Client: Which surface does this minibinder cover on the UPF0102 protein HMPREF0994_06954, from Bacillota?

The target sequence is MNKRELGESYEEAASLYLQKKGVRIAERNFRCRQGEVDLIGWDGEYLVFFEVKYRKNKNAGYPEESVGTGKQKKICGVADYYLYQRRLGESIPVRFDVVAICGECVNWYQNAFDYIRRY

The 73-residue starting binder is MKKYKSLTAKIEKDGNTLYLNLKLLRFDGIVHQSTFMQPIKNADDLKKGYKKYLKMIKKVMKELEIDKLIFER

Consultant: It covers an exposed strand edge and its flanking loops, roughly target E104 to N111. The binder's third strand pairs with that edge, while its first two strands reach K20 and K21 on a target helix. The binder's own helix touches target Y62 and E104. The structures and outcomes here are all computational predictions, and none has been measured experimentally.

Client: The starting binder is our parent sequence until a variant outranks it. What comes of Y19A in its second strand with V31T in its third?

Consultant: The pair is inferior by the score. Alanine gives up the tyrosine's faint contact with target K20, while threonine grazes target W108 and Q110 much as valine does. Such small differences don't clearly explain the decline.

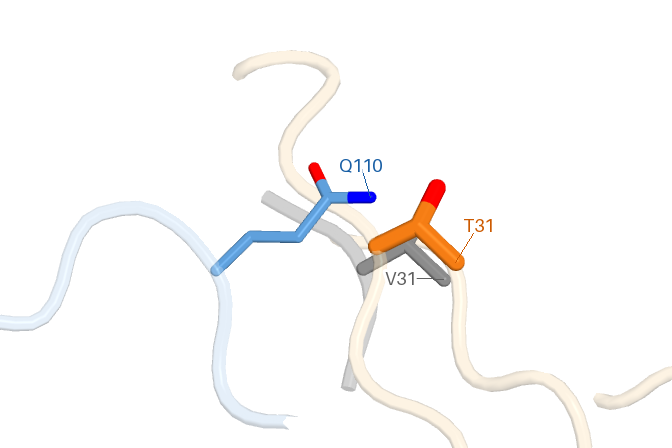
V31T near target Q110, with the old side chain gray, the new one orange and target residues blue. Dashes in these pictures mark polar contacts in a single prediction; the text counts only contacts that most of the models share.

Client: What about L24V in the second strand, with H32E, Q33L and F36Y in the third?

Consultant: The predicted effect is strongly negative, and the binder has no reliable placement. In the parent sequence, H32 rests on target Y109, Q33 on W108, and F36 on A60 and C105, while L24 makes no lasting contact. With so much changing, no single replacement takes the blame.

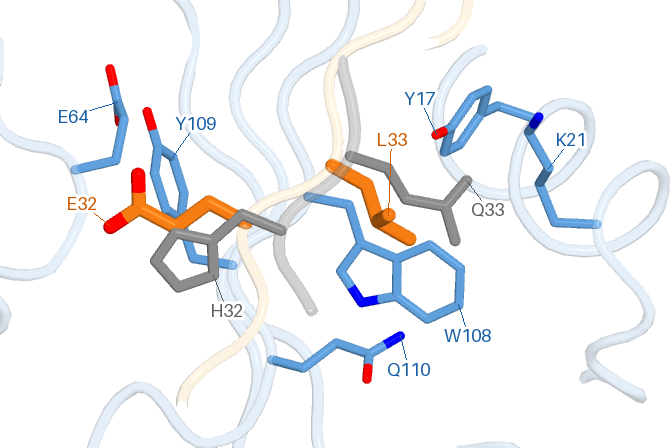
Q33L and H32E with target W108 and Y109.

Client: And H32M alone?

Consultant: By the score, it is inferior. Methionine keeps the contact with target Y109 and also reaches P63. Perhaps this site suits histidine's compact, polar ring better than a flexible, nonpolar chain.

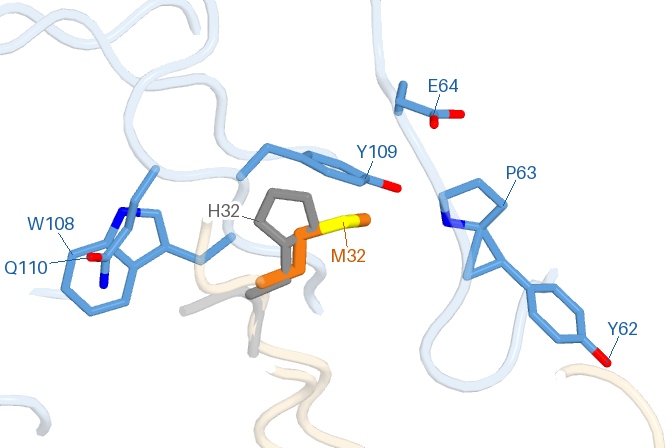
H32M beside target P63 and Y109.

Client: The next step combines Y4Q in a loop with D14Q, N21E and H32F across the strands. How does it fare?

Consultant: Its predicted effect is negative. Q14 loses the salt bridge to target K20, although E21 turns a hydrogen bond with target K21 into a salt bridge. F32 touches target Y62 as well as Y109, and binder position 4 stays off the interface. The cost may lie in the lost charge pair or the lost histidine.

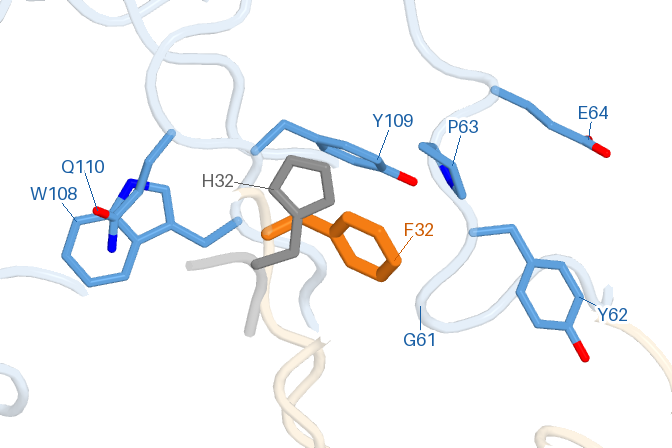
H32F beside target Y62 and Y109.

Client: How do Q33L and M37F do, both on the pairing strand?

Consultant: They are superior by the score and enter the parent sequence. Both positions keep their backbone hydrogen bonds. L33 lies against target W108, as glutamine does, while F37 adds packing on target E104 and C105, and binder V31 settles against target Q110. Leucine plausibly suits the tryptophan's nonpolar face, but the credit belongs to the pair.

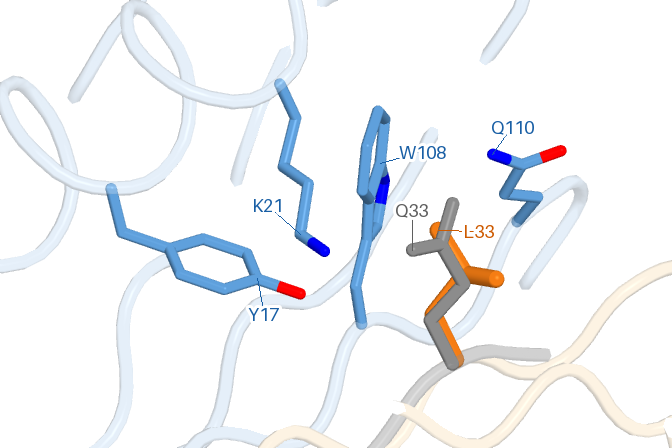
Q33L near target Y17 and W108.

Client: Then K3N in the opening loop, with V31N, H32F and F37N?

Consultant: That variant is far inferior by the score. N3 loses the salt bridge to target E64, N31 stops packing against target Q110, and N37 no longer covers target C105. F32 touches more of the target strand, but the combination seems to surrender too much elsewhere.

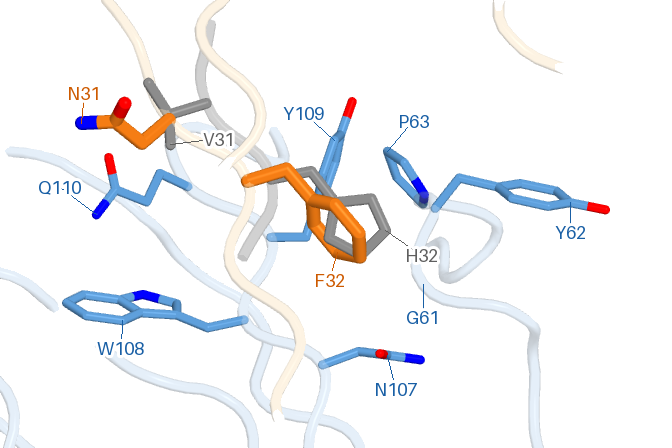
H32F and V31N with target Y62, Y109 and Q110.

Client: What happens with N21L, I30F and F37A in the strands, plus E63D in the helix?

Consultant: The predicted effect is negative. F30 spreads beyond target N111 onto Y46, R95 and Q110, and D63 retains the hydrogen bond to target Y62. However, A37 keeps only its backbone bond, the links to target K20 and K21 disappear, and binder T35 loses its packing against target Y17. Those losses probably outweigh the larger ring's reach.

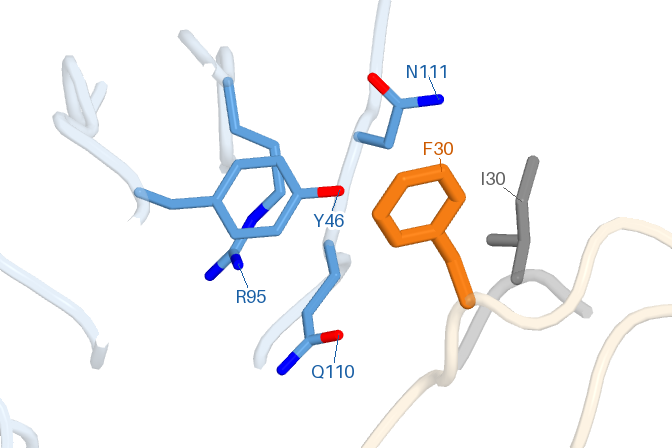
I30F among target Y46, R95, Q110 and N111.

Client: Suppose the only replacement is E63I?

Consultant: It comes out inferior by the score. Glutamate hydrogen-bonds to target Y62, whereas isoleucine's side chain cannot and finds no stable partner. That bond may contribute in this parent sequence without being indispensable.

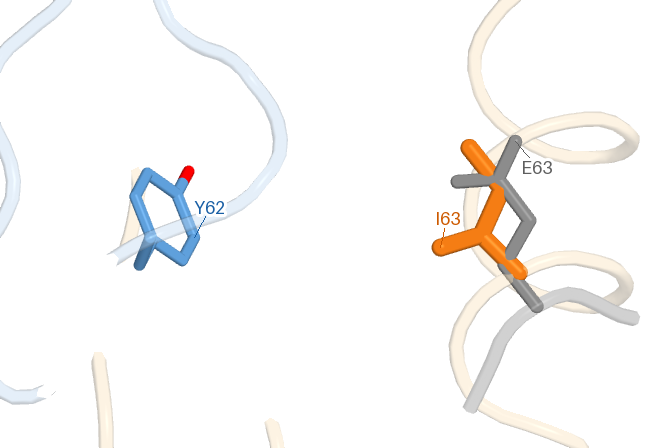
E63I near target Y62.

Client: And L33R, back on the pairing strand?

Consultant: This has a negative predicted effect. Arginine preserves both the backbone bond and the packing with target W108, so the contacts don't explain it. One possibility is that a charged group is less comfortable here than leucine.

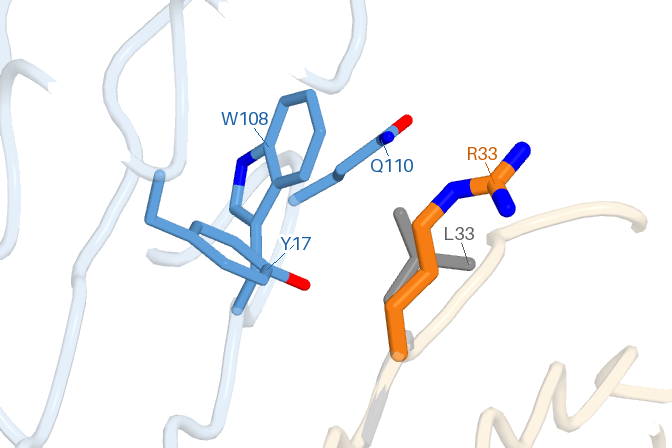
L33R near target Y17, W108 and Q110.

Client: What of F27R in a loop, H32K and S34A in the strand, and L64Y in the helix?

Consultant: The set is far inferior by the score, with no dependable bound arrangement. It alters the parent sequence's H32 on target Y62 and Y109, S34 bonded to target N107, and L64 on target Y62. F27 has no regular target partner. Their separate costs are unknown.

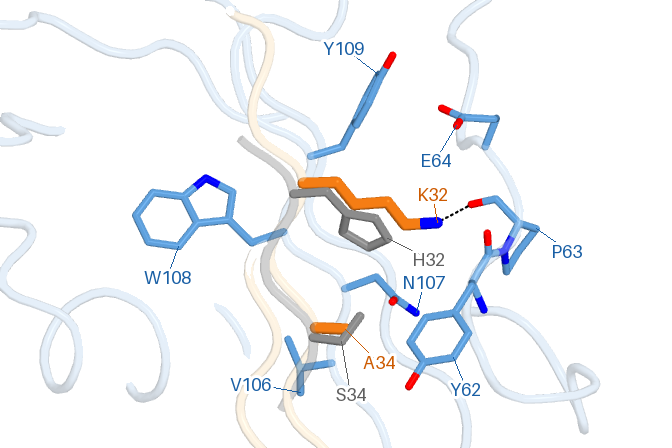
H32K and S34A with target Y62, N107 and Y109.

Client: How about L33R and F36R, with K52R and E63M in the helix?

Consultant: A large negative effect is predicted, and the binder's position becomes uncertain. Arginines replace the nonpolar side chains lying on target W108, G61 and C105, while methionine removes the group bonded to target Y62. Crowding charge into packed sites is a plausible cause.

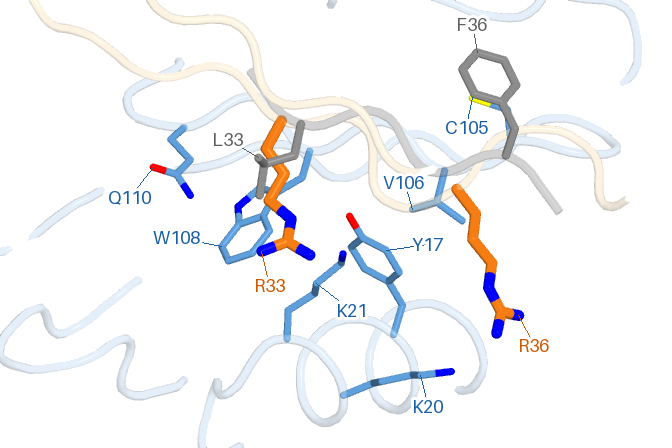
L33R and F36R with target C105 and W108.

Client: This step stays within the third strand: V31I, H32R, L33P and F36Q. What is the result?

Consultant: It is much inferior by the score, and no trustworthy complex emerges. Proline lacks an amide hydrogen and fits strands poorly, so it may break the pairing with target W108. The other replacements also alter packed side chains, so proline need not be the whole story.

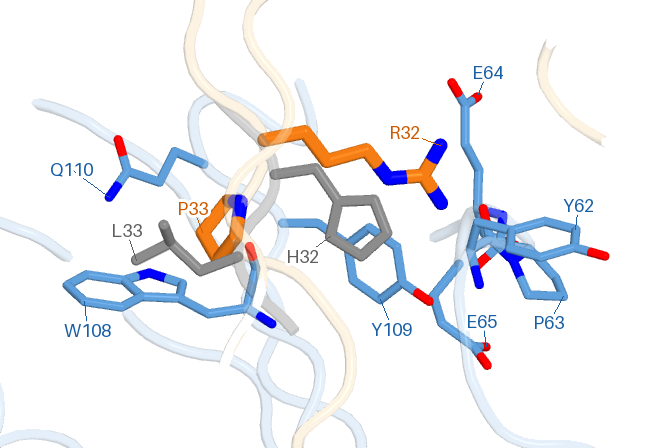
H32R and L33P with target W108 and Y109.

Client: What does S34H do by itself?

Consultant: The predicted effect is essentially neutral, so the parent sequence keeps serine. Histidine maintains the hydrogen bond to target N107 and adds packing against N107 and Y109. There is apparently room for a larger residue, with little reward for this one.

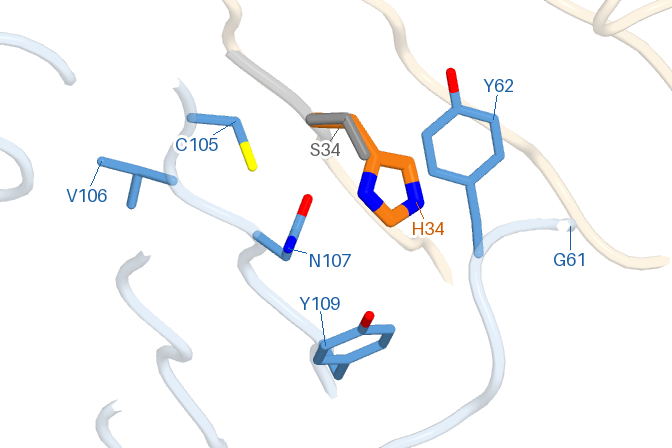
S34H beside target N107 and Y109.

Client: And its neighbors, T35A with F36N?

Consultant: Together they have a strongly negative predicted effect, leaving no convincing docked structure. In the parent sequence, T35 both hydrogen-bonds to and presses against target Y17, and F36 covers target G61 and C105. Losing the hydroxyl and the aromatic ring together may loosen the middle of the strand.

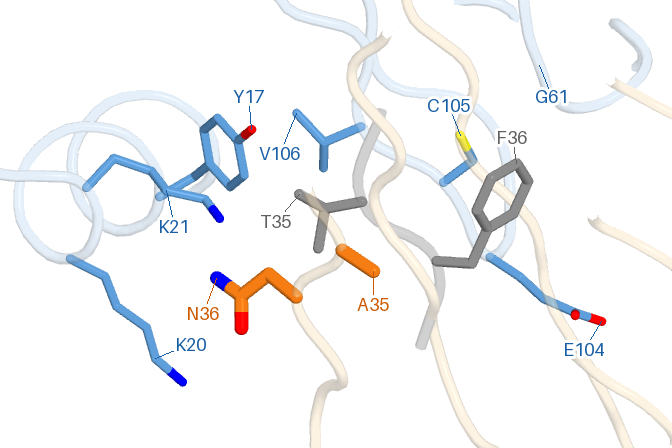
T35A and F36N with target Y17, G61 and C105.

Client: What about I30R, at the start of that strand?

Consultant: The predicted effect is positive, and R30 joins the parent sequence. Like isoleucine, arginine lies against target N111, but it also bonds to that residue's backbone and forms a salt bridge with target D114. Its length and charge probably suit this loop. Elsewhere, binder H32 gains contact with target N107, and binder V60 leaves target Y62.

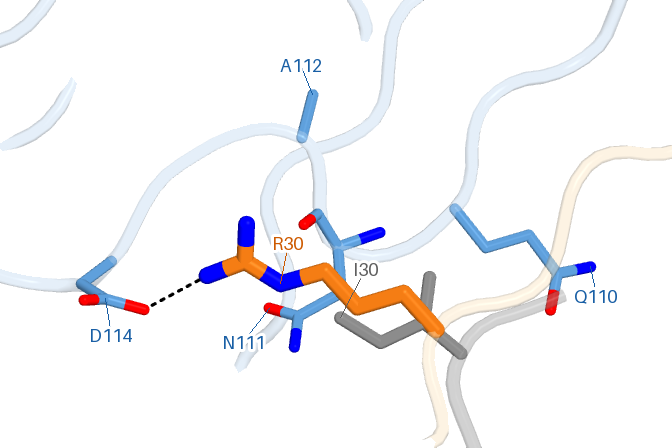
I30R near target N111 and D114.

Client: Next come Y4H and S34M, with M56K and E63K in the helix. How do they compare?

Consultant: They are superior by the score, and all are carried forward. The contacts offer no clear reason. M34 trades the hydrogen bond to target N107 for glancing contacts, K63 loses an already faint touch on target Y62, and binder positions 4 and 56 remain off the interface. Binder Y19 switches from hydrogen bonding to packing with target K20, and F37 slips off target C105.

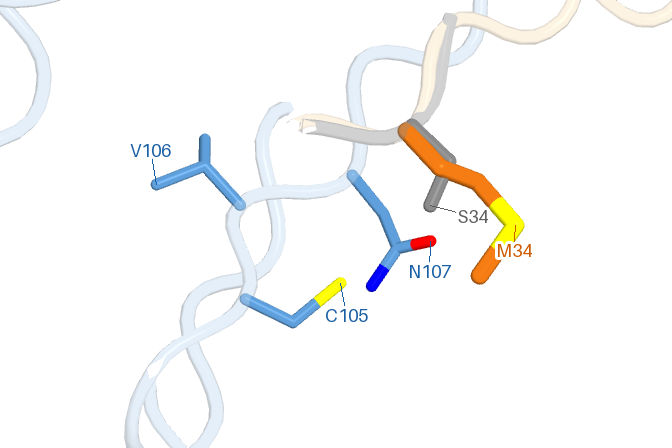
S34M alongside target C105, V106 and N107.

Client: What follows from R30K, V31P, H32K and T35G?

Consultant: The predicted effect is sharply negative, and the binder cannot be placed with confidence. Proline and glycine both tend to destabilize strands, and here they replace residues paired with target Q110 and V106. The side chains bonded to target D114, N107 and Y17 change too.

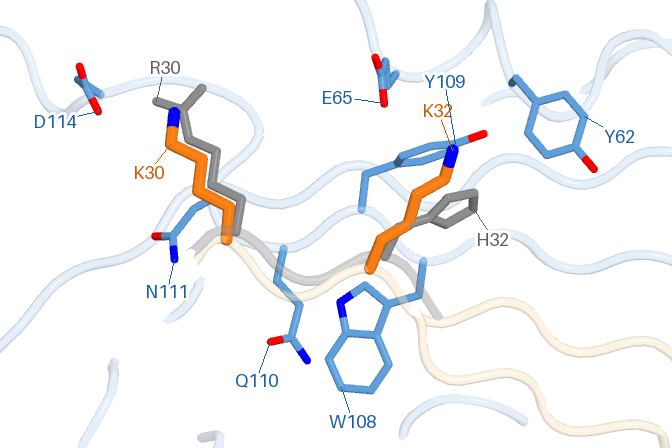
H32K and R30K with target Y109, N111 and D114.

Client: And H32F with F36Y?

Consultant: By the score, this pair is far inferior. F32 spreads over target Y62, P63 and N107 through Y109, but loses histidine's hydrogen bond to N107. Y36 still touches target C105, as F37 now does again, while binder Y19 leaves target K20. The missing bond or the added hydroxyl could be responsible; broader contact is no guarantee of improvement.

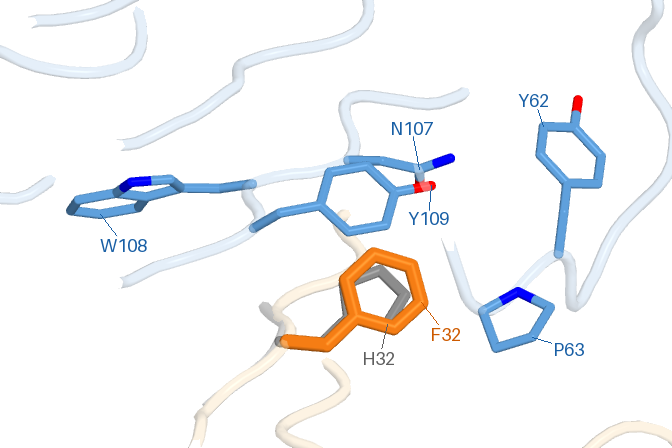
H32F among target Y62, P63, N107, W108 and Y109.

Client: What does R30Y do alone?

Consultant: It has a large negative predicted effect, with no well-defined binding position. Tyrosine cannot reproduce arginine's salt bridge to target D114. Since isoleucine also lacks that bridge yet docks, as does the phenylalanine variant, lost charge is probably only part of the explanation.

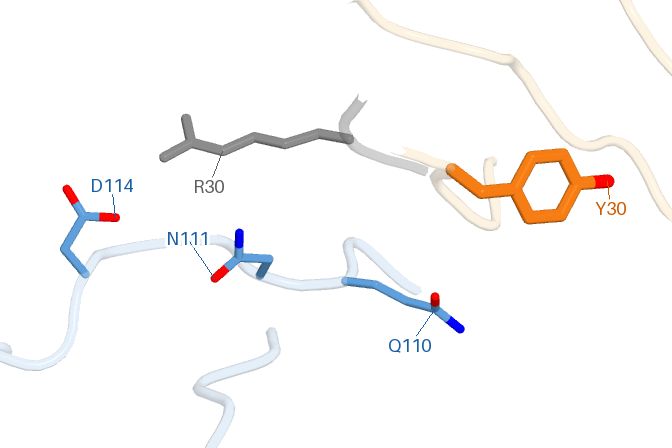
R30Y near target Q110, N111 and D114.

Client: Which design ranks highest overall?

Consultant: The one carrying Y4H, I30R, Q33L, S34M, M37F, M56K and E63K. It is far superior to the start by the score, and its interface is predicted with confidence.

Its sequence is MKKHKSLTAKIEKDGNTLYLNLKLLRFDGRVHLMTFFQPIKNADDLKKGYKKYLKKIKKVMKKLEIDKLIFER

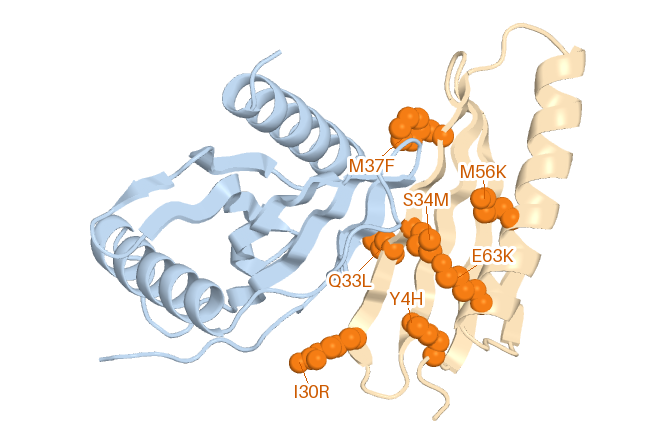
The final complex, with the target pale blue, the binder pale orange and side chains that differ from the start as orange spheres.

Client: So what does this target want from a binder?

Consultant: The predictions favor an unbroken strand at binder positions 30 to 37, paired with the backbone of target Q110, W108, V106 and E104. Single replacements support arginine at 30, reaching target D114; histidine at 32, against target N107 and Y109; and leucine over arginine at 33, on target W108. Binder position 34 is more permissive.

Evidence from combined replacements is less direct, but favors valine at 31 against target Q110, threonine at 35 for target Y17, and phenylalanines at 36 and 37 over target C105 and E104. Around the strand, the best design keeps binder D14 and N21 facing target K20 and K21, and binder K52 paired with target E104.

The predictions disfavor variants with proline or glycine in the pairing strand, charge at its packed center, tyrosine at 30, or any tested substitute for binder H32, even one that touches more of the target.